# Antibody Fv mutations at a site on a Bacillales glucosaminidase domain

The target was a glucosaminidase domain-containing protein from Bacillales, and the sequence used may represent only one of its domains.

Target sequence: MNQFVKKVNPNAPELGRFYQTLGKYYGIRGDVAFAQAIHETDYFRFTGVVTPEQNNYSGIGATGGDTRGASFENQEEGVLAQLQHLYAYATAKPLPDQYPLVDPRFHLVDRGSAPTWTALNGKWAVPGTTYGQSILNLYEKMIHSG

The site lay across two helical segments and their neighboring loops. One helical segment presented the basic residues Arg17 and Lys24 alongside Phe18, Thr21 and Leu22, and the other presented the acidic residues Glu76 and Glu77. Loops supplied Glu14, Glu73, Gln98 and Tyr99. The binder was an antibody Fv, numbered sequentially along each chain.

Starting Fv: VH: QVQLQESGAEVMKPGASVKISCKATGYTFTNYYMEWVKQRPGHGLEWIGEINPDDGKTYYNEKFKGKATFTADTSSNTAYMQLSSLTSEDSAVYYCARWFVLKTYWGQGTTLTVSS VL: DIELTQSPATLSVTPGDSVSLSCRASQSVGNALHWYQQKSHESPRLLIKYASKLESGIPSRFSGSGSGTDFTLSINSVETEDFGMYFCQQYQSAPFTFGGGTKLEIK

Predicted structure:
């Protein structure tokens, strides 16, 4: 994971451990969630409205207009928020409580409405009709390169 | 509630091998990376590397490749570090630790003395 | 490898003094820098994570500041229990590296 992104952006943060650990904990594919972060941040170059200092790898709260999205105190909390947000979409089950809730928009998600990556189309990204497919395509590139 | 309990102090001869254990309790062992650290007086703390107990993948600081070998036994929730071809430079306190994610835990340390 | 240089190597103070300990990185680590205290025959104790966040249970006289390459641990009104070794550690990039330490000792 880290090696793949560093071929495009040598300054990319080494987040692979966080995605693997938190993905396993929440029952989310950490490697696919990492591909989502690459997609959302343009290989952690942050070419959109979200800045690197926000530690927001998923665009949570970046709702258009002048909104820059949520800010997290550190890299680990930024990844944690992404996985919690994915958990909210994946299932209506209660959030497991080993980690504090840091996703400020967790309660705004229609719980369980997107249990697959392609089901995120039009929900995570609007209009986003191919959003999930774009993430899965990036994931496939990642696993074949390394 | 999380505890990392390391094996006891070791006195070894040059050229031998030693295996230090780290038993994890209070959390799901396979969910977290285990880190290993060396501390010598005058040389500070050095990260040796890490193991992911879920898949057994290891990552070593280049300085310790060929010296240290990590394994994990998921049936006993125990991580192991083997040090080979011991020299006096290997005399140190060795820690296991869990640094990721958000919470940091350290073992109590294992003192290794290598003397002729 | 990212080198962390701590200064001073030794700091001799009287209880009640306020002190600052420096950690400088050879390249940017963002805010991925932690501060540890270590007393004799003990494992390291996390004081400050991500440059400035005080760990739960750590007295508020400890604070951290800085980002990028220059970081400071501050202790307001040193108490006798604060004497010992202080280390910084970076978590930005493997191999994860430590500073050489600052010994805080009684004057």
């Amino acid at each position: 994971m880290n090696q793949f992104v560093k071929k495009v952006n040598p300054n990319a943060p080494e987040l692979g451990r966080f995605y693997q650990t938190l993905g396993k904990y929440y029952g989310i594919r950490g490697d696919v969630a990492f591909a989502q972060a690459i997609h959302e941040t343009d290989y952690f170059r942050f070419t959109g409205v979200v800045t690197p200092e926000q530690n927001n790898y998923s665009g949570i709260g970046a709702t258009g207009g002048d909104t820059r999205g949520a800010s997290f105190e550190n890299q680990e909390e930024g990844v944690l928020a992404q996985l919690q947000h994915l958990y909210a979409y994946a299932t209506a089950k209660p959030l497991p409580d080993q980690y504090p809730l840091v996703d400020p928009r967790f309660h705004l998600v229609d719980r369980g409405s997107a249990p697959t990556w392609t089901a995120l189309n039009g929900k995570w990204a609007v209009p986003g009709t191919t959003y999930g497919q774009s993430i899965l395509n990036l994931y496939e590139k990642m696993i074949h390169s390394g | 509630q999380v505890q990392l309990q390391e094996s006891g102090a070791e006195v070894m001869k040059p050229g031998a091998s030693v295996k230090i254990s780290c038993k994890a309790t209070g959390y799901t062992f396979t969910n977290y990376y285990m880190e290993w650290v060396k501390q010598r007086p005058g040389h500070g703390l050095e990260w040796i590397g890490e193991i992911n107990p879920d898949d057994g993948k290891t990552y070593y600081n280049e300085k310790f490749k060929g010296k240290a070998t990590f394994t994990a036994d998921t049936s006993s929730n125990t991580a192991y570090m083997q040090l080979s071809s011991l020299t006096s430079e290997d005399s140190a306190v060795y820690y296991c630790a869990r640094w990721f994610v958000l919470k940091t835990y350290w073992g109590q340390g294992t003192t290794l003395t290598v003397s002729s | 490898d990212i080198e962390l240089t701590q200064s001073p190597a030794t700091l001799s103070v009287t209880p009640g003094d306020s002190v600052s300990l420096s950690c400088r990185a050879s390249q940017s680590v963002g805010n991925a820098l932690h501060w540890y205290q270590q007393k004799s025959h003990e494992s390291p104790r996390l004081l400050i994570k991500y440059a400035s966040k005080l760990e739960s249970g750590i007295p508020s006289r400890f604070s951290g500041s800085g980002s990028g390459t220059d970081f400071t641990l501050s202790i307001n009104s040193v108490e006798t229990e604060d004497f010992g070794m202080y280390f910084c550690q970076q978590y930005q990039s493997a191999p994860f590296t430590f500073g050489g330490g600052t010994k805080l000792e009684i004057k």

All structures and effects on binding described here came from computation, and none was measured. Each candidate was made from, and compared with, the best design so far, termed the template.

Candidate 1. The combination of heavy-chain Tyr32→Arg and Asp54→Tyr was disfavored by the calculation. In the template, Tyr32 of CDR-H1 lay against target Thr21 and hydrogen-bonded to target Gln98 and Tyr99, while Asp54 of CDR-H2 formed a salt bridge with target Lys24. The candidate had no reliable pose. Removing an acid and adding a base near a lysine may have been unfavorable, but the two effects could not be separated. The template was retained.

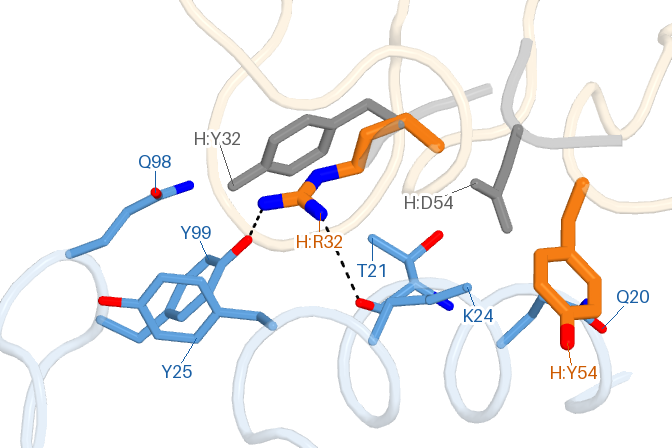
Heavy-chain Tyr32→Arg and Asp54→Tyr near target Thr21, Lys24, Gln98 and Tyr99, with old side chains in gray, new ones in orange and target residues in blue. Each close-up shows one of several predicted models, with close polar atoms joined by dashes; the text goes by what most predictions agree on, which may be fewer bonds.

Candidate 2. Heavy-chain Leu102→Tyr, in CDR-H3, was expected to reduce affinity. Leu102 had hydrogen-bonded through its backbone to target Glu76 and rested against both that residue and target Tyr99. The tyrosine variant could not be placed with confidence, so no contacts were available to explain the result, and the template stood.

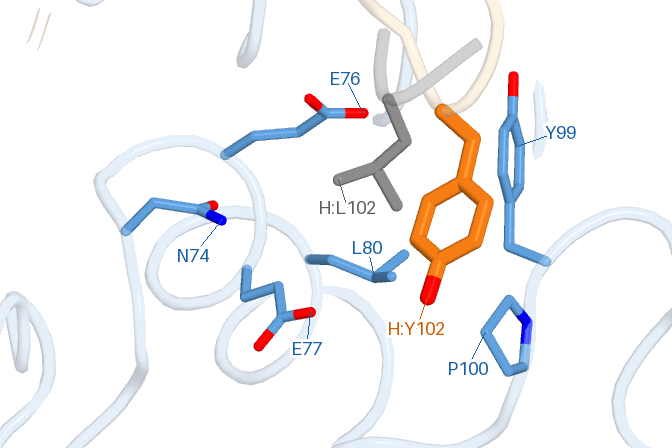
Heavy-chain Leu102→Tyr with target Glu76, Leu80, Tyr99 and Pro100.

Candidate 3. Heavy-chain Phe100→Gly together with Leu102→Arg was disfavored and was not carried forward. Phe100, also in CDR-H3, had packed against target Arg17 and Phe18, and Leu102 against target Glu76 and Tyr99. No dependable pose emerged. Glycine has no side chain and arginine is charged, so the pair plausibly deprived the loop of much of its nonpolar contact surface.

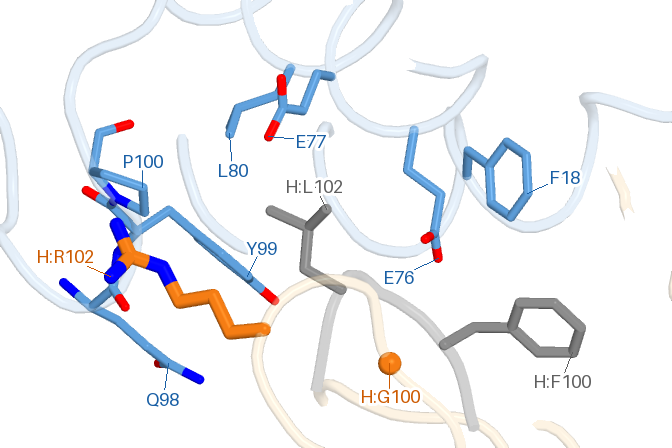
Heavy-chain Phe100→Gly and Leu102→Arg, overlaid on the template's pose, near target Phe18, Glu76 and Tyr99.

Candidate 4. Light-chain Ala94→Ser, in CDR-L3, was expected to enhance affinity. Alanine had engaged target Glu14 only through a backbone hydrogen bond. Serine preserved that bond and added a second from its side chain. A hydroxyl is a good donor to a carboxylate and adds little bulk, which probably accounted for the gain. This candidate became the template.

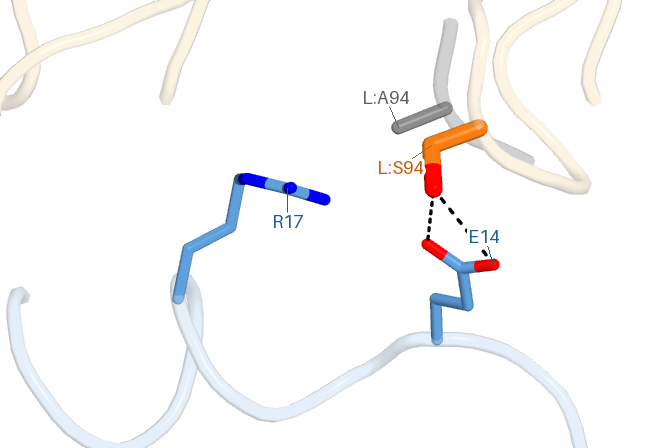
Light-chain Ala94→Ser beside target Glu14 and Arg17.

Candidate 5. The calculation disfavored heavy-chain Leu102→Tyr paired with light-chain Gln92→Tyr. Tyr102 kept the backbone bond to target Glu76 and, though no longer packed against it, reached target Leu80 and Pro100 as well as Tyr99. In CDR-L3, Tyr92 gave up the glutamine's hydrogen bond to target Gln75 for backbone-directed bonds to target Asn11 and Glu14 and contact with target Pro13.

Elsewhere, light-chain Tyr91 met target Arg17 and light-chain Ser93 bonded to target Lys6, while heavy-chain Tyr33 lost its bond to target Gln20. The broader set of contacts did not explain the poorer outcome. The template was unchanged.

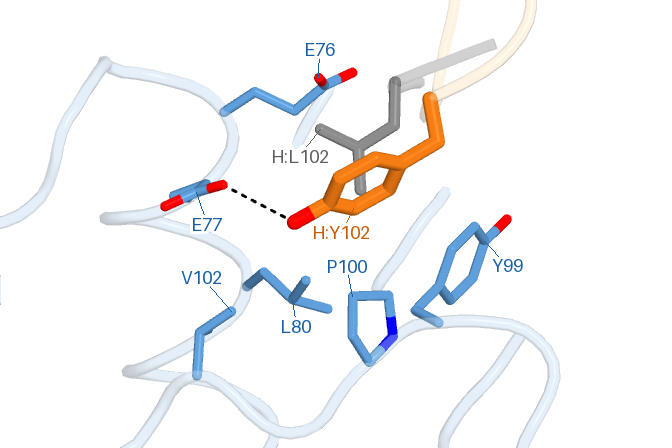
Heavy-chain Leu102→Tyr among target Glu76, Leu80, Tyr99 and Pro100.

Candidate 6. Heavy-chain Val101→Pro with Leu102→Tyr was favored by the calculation. Val101 had contacted target Phe18, Thr21, Leu22 and Glu76; proline kept the last three and exchanged Phe18 for Tyr99. Tyr102 retained the leucine's contacts and extended to target Leu80 and Pro100.

Because Tyr102 had appeared in two disfavored candidates, its value seemed to depend on context. Proline restricts the backbone and may have set the loop in a shape suited to the larger ring, although it was never tested alone. Both mutations entered the template.

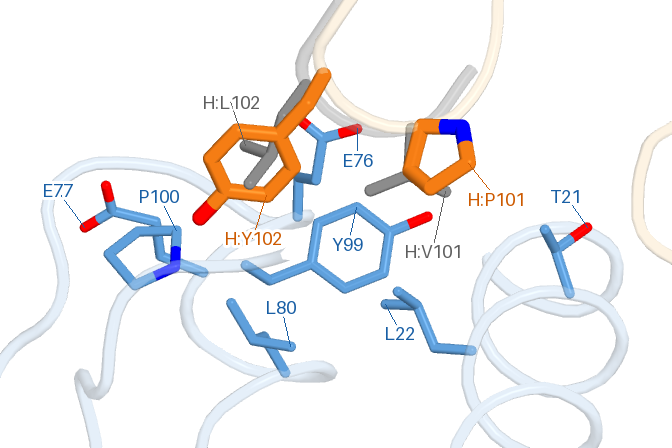
Heavy-chain Val101→Pro and Leu102→Tyr with target Thr21, Leu22, Glu76, Leu80, Tyr99 and Pro100.

Candidate 7. Light-chain Tyr91→Glu, in CDR-L3, was expected to enhance affinity and was adopted. The tyrosine had made no persistent target contact, whereas glutamate lay against target Arg17 and formed a salt bridge with it. Heavy-chain Glu35 also paired with that arginine, light-chain Lys49 paired with target Glu76, and the backbone of heavy-chain Thr30 bonded to target Lys24.

Some packing was lost, between heavy-chain Tyr32 and target Thr21 and between heavy-chain residues 101 and 102 and target Glu76. Better charge complementarity around Arg17 was the likeliest source of the net benefit.

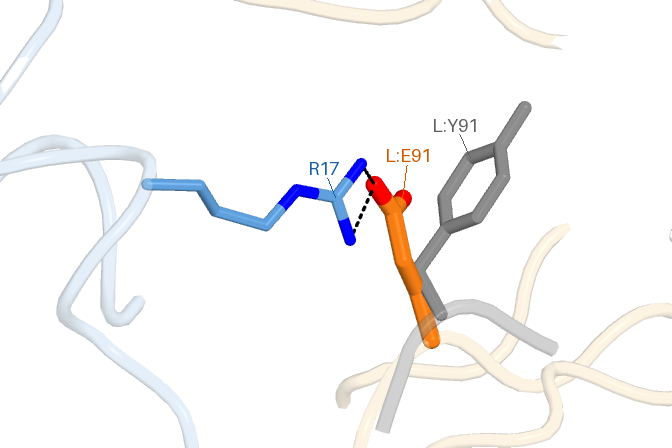
Light-chain Tyr91→Glu next to target Arg17.

Candidate 8. Heavy-chain Phe100→Asp combined with light-chain Glu91→Ile was disfavored. Asp100 hydrogen-bonded to target Tyr99 in place of the ring's packing against target Arg17 and Phe18. Ile91 only grazed those two residues and could not form the salt bridge.

Heavy-chain Tyr32, Tyr33 and Trp99 gained packing contacts, but heavy-chain Thr30 and Asn31 lost their bonds to target Lys24, and heavy-chain Pro101 lost contact with target Tyr99. The acidic and nonpolar groups had in effect changed places, and neither appeared to take over the other's role. The template was kept.

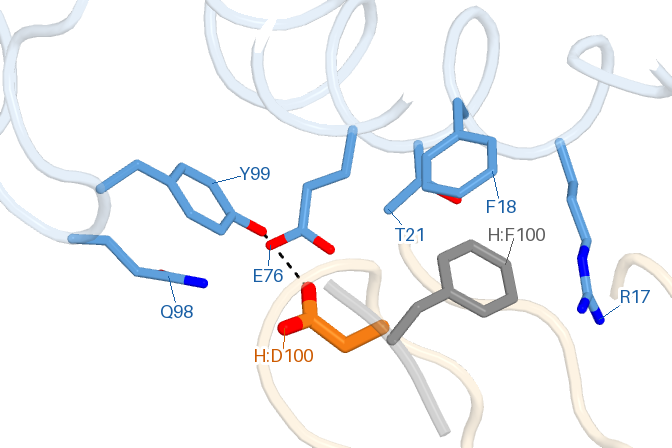
Heavy-chain Phe100→Asp near target Arg17, Phe18 and Tyr99.

Candidate 9. Heavy-chain Tyr33→Phe, in CDR-H1, left predicted affinity essentially unchanged. Like the tyrosine, phenylalanine lay against target Arg17. It also contacted target Gln20, which gained a hydrogen bond from heavy-chain Asn52. The hydroxyl therefore seemed dispensable in this template, but with no clear advantage to removing it, Tyr33 remained.

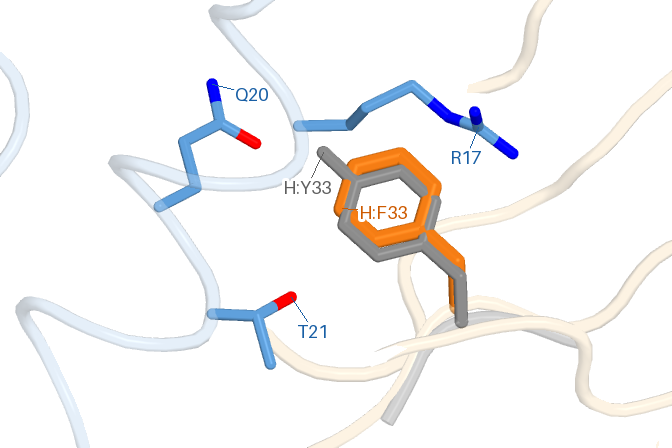
Heavy-chain Tyr33→Phe with target Arg17, Gln20 and Thr21.

Candidate 10. Heavy-chain Pro101→Leu and light-chain Glu91→Tyr were together expected to reduce affinity sharply. The template had Pro101 seated against target Thr21, Leu22 and Tyr99, and Glu91 paired with target Arg17; the candidate gave no trustworthy pose and was discarded. Reverting to Tyr91 removed the acid, but candidate 6 had adopted a defined pose with that residue and otherwise differed only at heavy-chain position 101. This suggested that leucine, longer and more flexible than proline, was itself poorly accommodated.

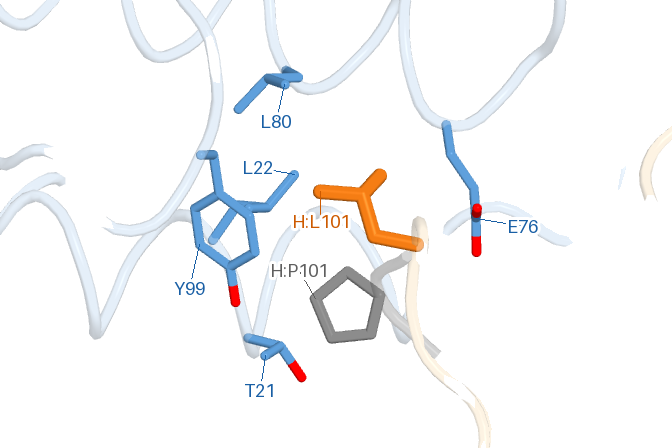
Heavy-chain Pro101→Leu near target Thr21, Leu22 and Tyr99.

Candidate 11. The calculation strongly disfavored heavy-chain Phe100→Leu. Leucine contacted the same target residues, Arg17 and Phe18, and heavy-chain Tyr32 and Tyr33 gained contacts. However, heavy-chain Thr30 and Asn31 lost their hydrogen bonds to target Lys24, as did light-chain Tyr50 to target Glu76.

The local contacts alone did not account for so large an effect. A flat aromatic ring can interact with arginine and phenylalanine in ways a branched aliphatic chain cannot, and it may also have kept the surrounding loops aligned. Phe100 stayed in the template.

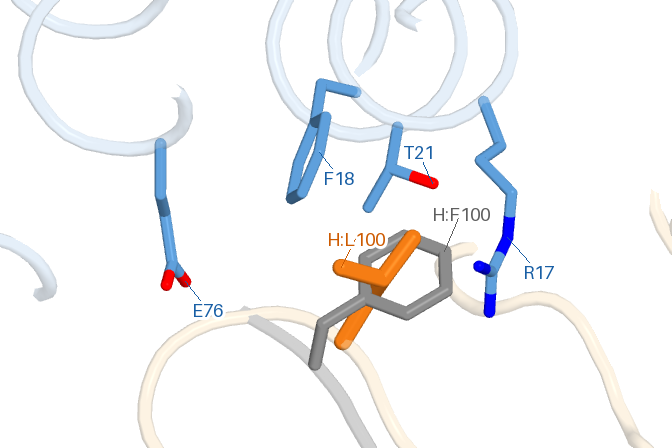
Heavy-chain Phe100→Leu against target Arg17 and Phe18.

Candidate 12. A large loss of affinity was expected from heavy-chain Asp54→Arg. Aspartate had packed against target Lys24 and formed a salt bridge with it, and the arginine variant could not be positioned reliably. Replacing an attractive charge pair with two positive charges was the probable cause, consistent with candidate 1, which also lacked this acid. The mutation was dropped.

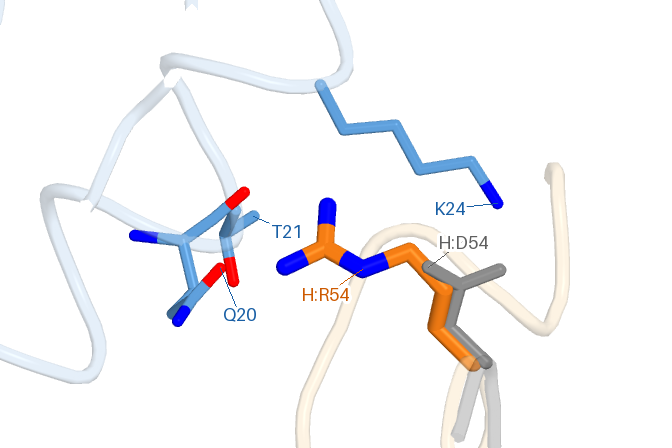
Heavy-chain Asp54→Arg, overlaid on the template's pose, near target Gln20, Thr21 and Lys24.

Candidate 13. Heavy-chain Trp99→Tyr with light-chain Asn31→Arg was strongly disfavored. Trp99 of CDR-H3 had made only marginal contact with target Arg17, and Asn31 of CDR-L1 had hydrogen-bonded to the backbone of target Glu73. The resulting pose was too uncertain to interpret. Tryptophan may have supported the loop from within, or arginine may have been too long for the asparagine's role, but neither change was isolated. The template was retained.

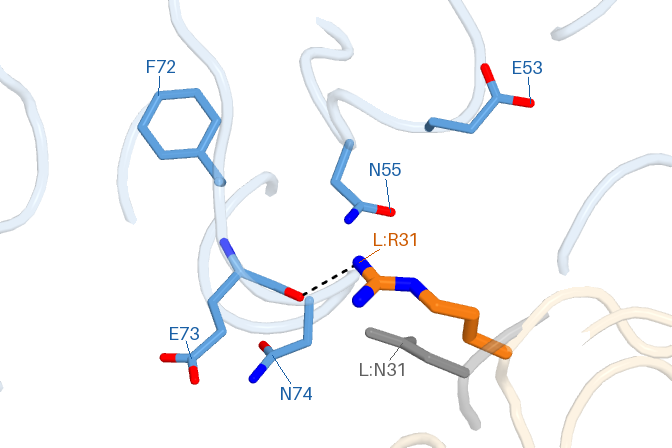
Light-chain Asn31→Arg near target Phe72, Glu73 and Asn74.

Candidate 14. Heavy-chain Tyr32→Phe together with light-chain Gln92→Tyr was favored by the calculation. Phe32 lost the hydrogen bond to target Gln98 and only brushed target Thr21, Gln98 and Tyr99. Tyr92 relinquished the bond to target Gln75, but bonded to the backbone of target Asn11, lay against target Ala12 and Pro13, and formed a main-chain bond with target Glu14.

The ring's fit along this loop was a plausible source of the gain. However, Tyr92 had made similar contacts in the disfavored candidate 5 and was never tested alone, so the benefit could be assigned only to the pair. Both mutations were carried forward.

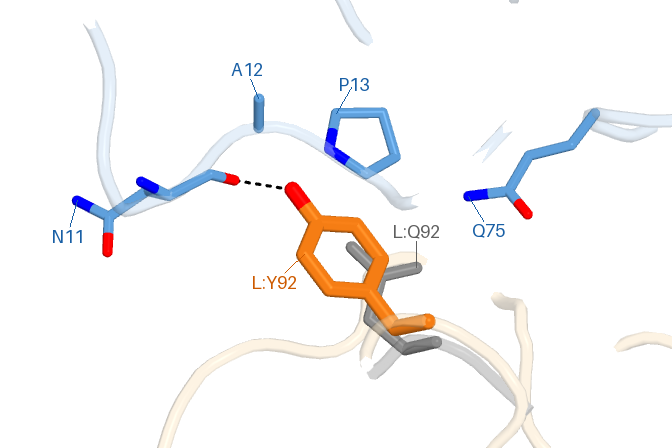
Light-chain Gln92→Tyr with target Asn11, Ala12, Pro13 and Gln75.

Candidate 14 was the best design overall. It carried heavy-chain Phe32, Pro101 and Tyr102 and light-chain Glu91, Tyr92 and Ser94. The calculation favored it far above the starting Fv, although confidence in its modelled interface was only moderate.

Final Fv: VH: QVQLQESGAEVMKPGASVKISCKATGYTFTNFYMEWVKQRPGHGLEWIGEINPDDGKTYYNEKFKGKATFTADTSSNTAYMQLSSLTSEDSAVYYCARWFPYKTYWGQGTTLTVSS VL: DIELTQSPATLSVTPGDSVSLSCRASQSVGNALHWYQQKSHESPRLLIKYASKLESGIPSRFSGSGSGTDFTLSINSVETEDFGMYFCQQEYSSPFTFGGGTKLEIK

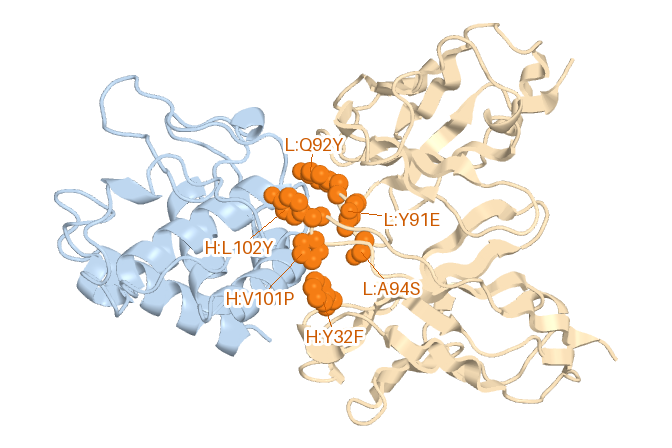
The final complex, with the target in pale blue, the Fv in pale orange and side chains that differ from the start as orange spheres.

Overall, the predictions favored acids facing the target's two basic residues: light-chain Glu91 at Arg17 and heavy-chain Asp54 at Lys24. In CDR-H3, they favored aromatic Phe100 against target Arg17 and Phe18, followed by compact Pro101 and aromatic Tyr102, as a pair, across target Thr21, Leu22, Leu80, Tyr99 and Pro100. Along the target loop from Asn11 to Glu14, they favored a small hydroxyl donor at light-chain 94 and, in combination with heavy-chain Phe32, a tyrosine at light-chain 92. Light-chain Asn31, Lys49 and Tyr50 supplied polar partners for target Glu73 and Glu76, and either tyrosine or phenylalanine served at heavy-chain 33.

The predictions argued against a positive charge opposite target Lys24, loss of the ring at heavy-chain 100 or the acid at light-chain 91, leucine at heavy-chain 101, and Tyr102 without its neighboring proline.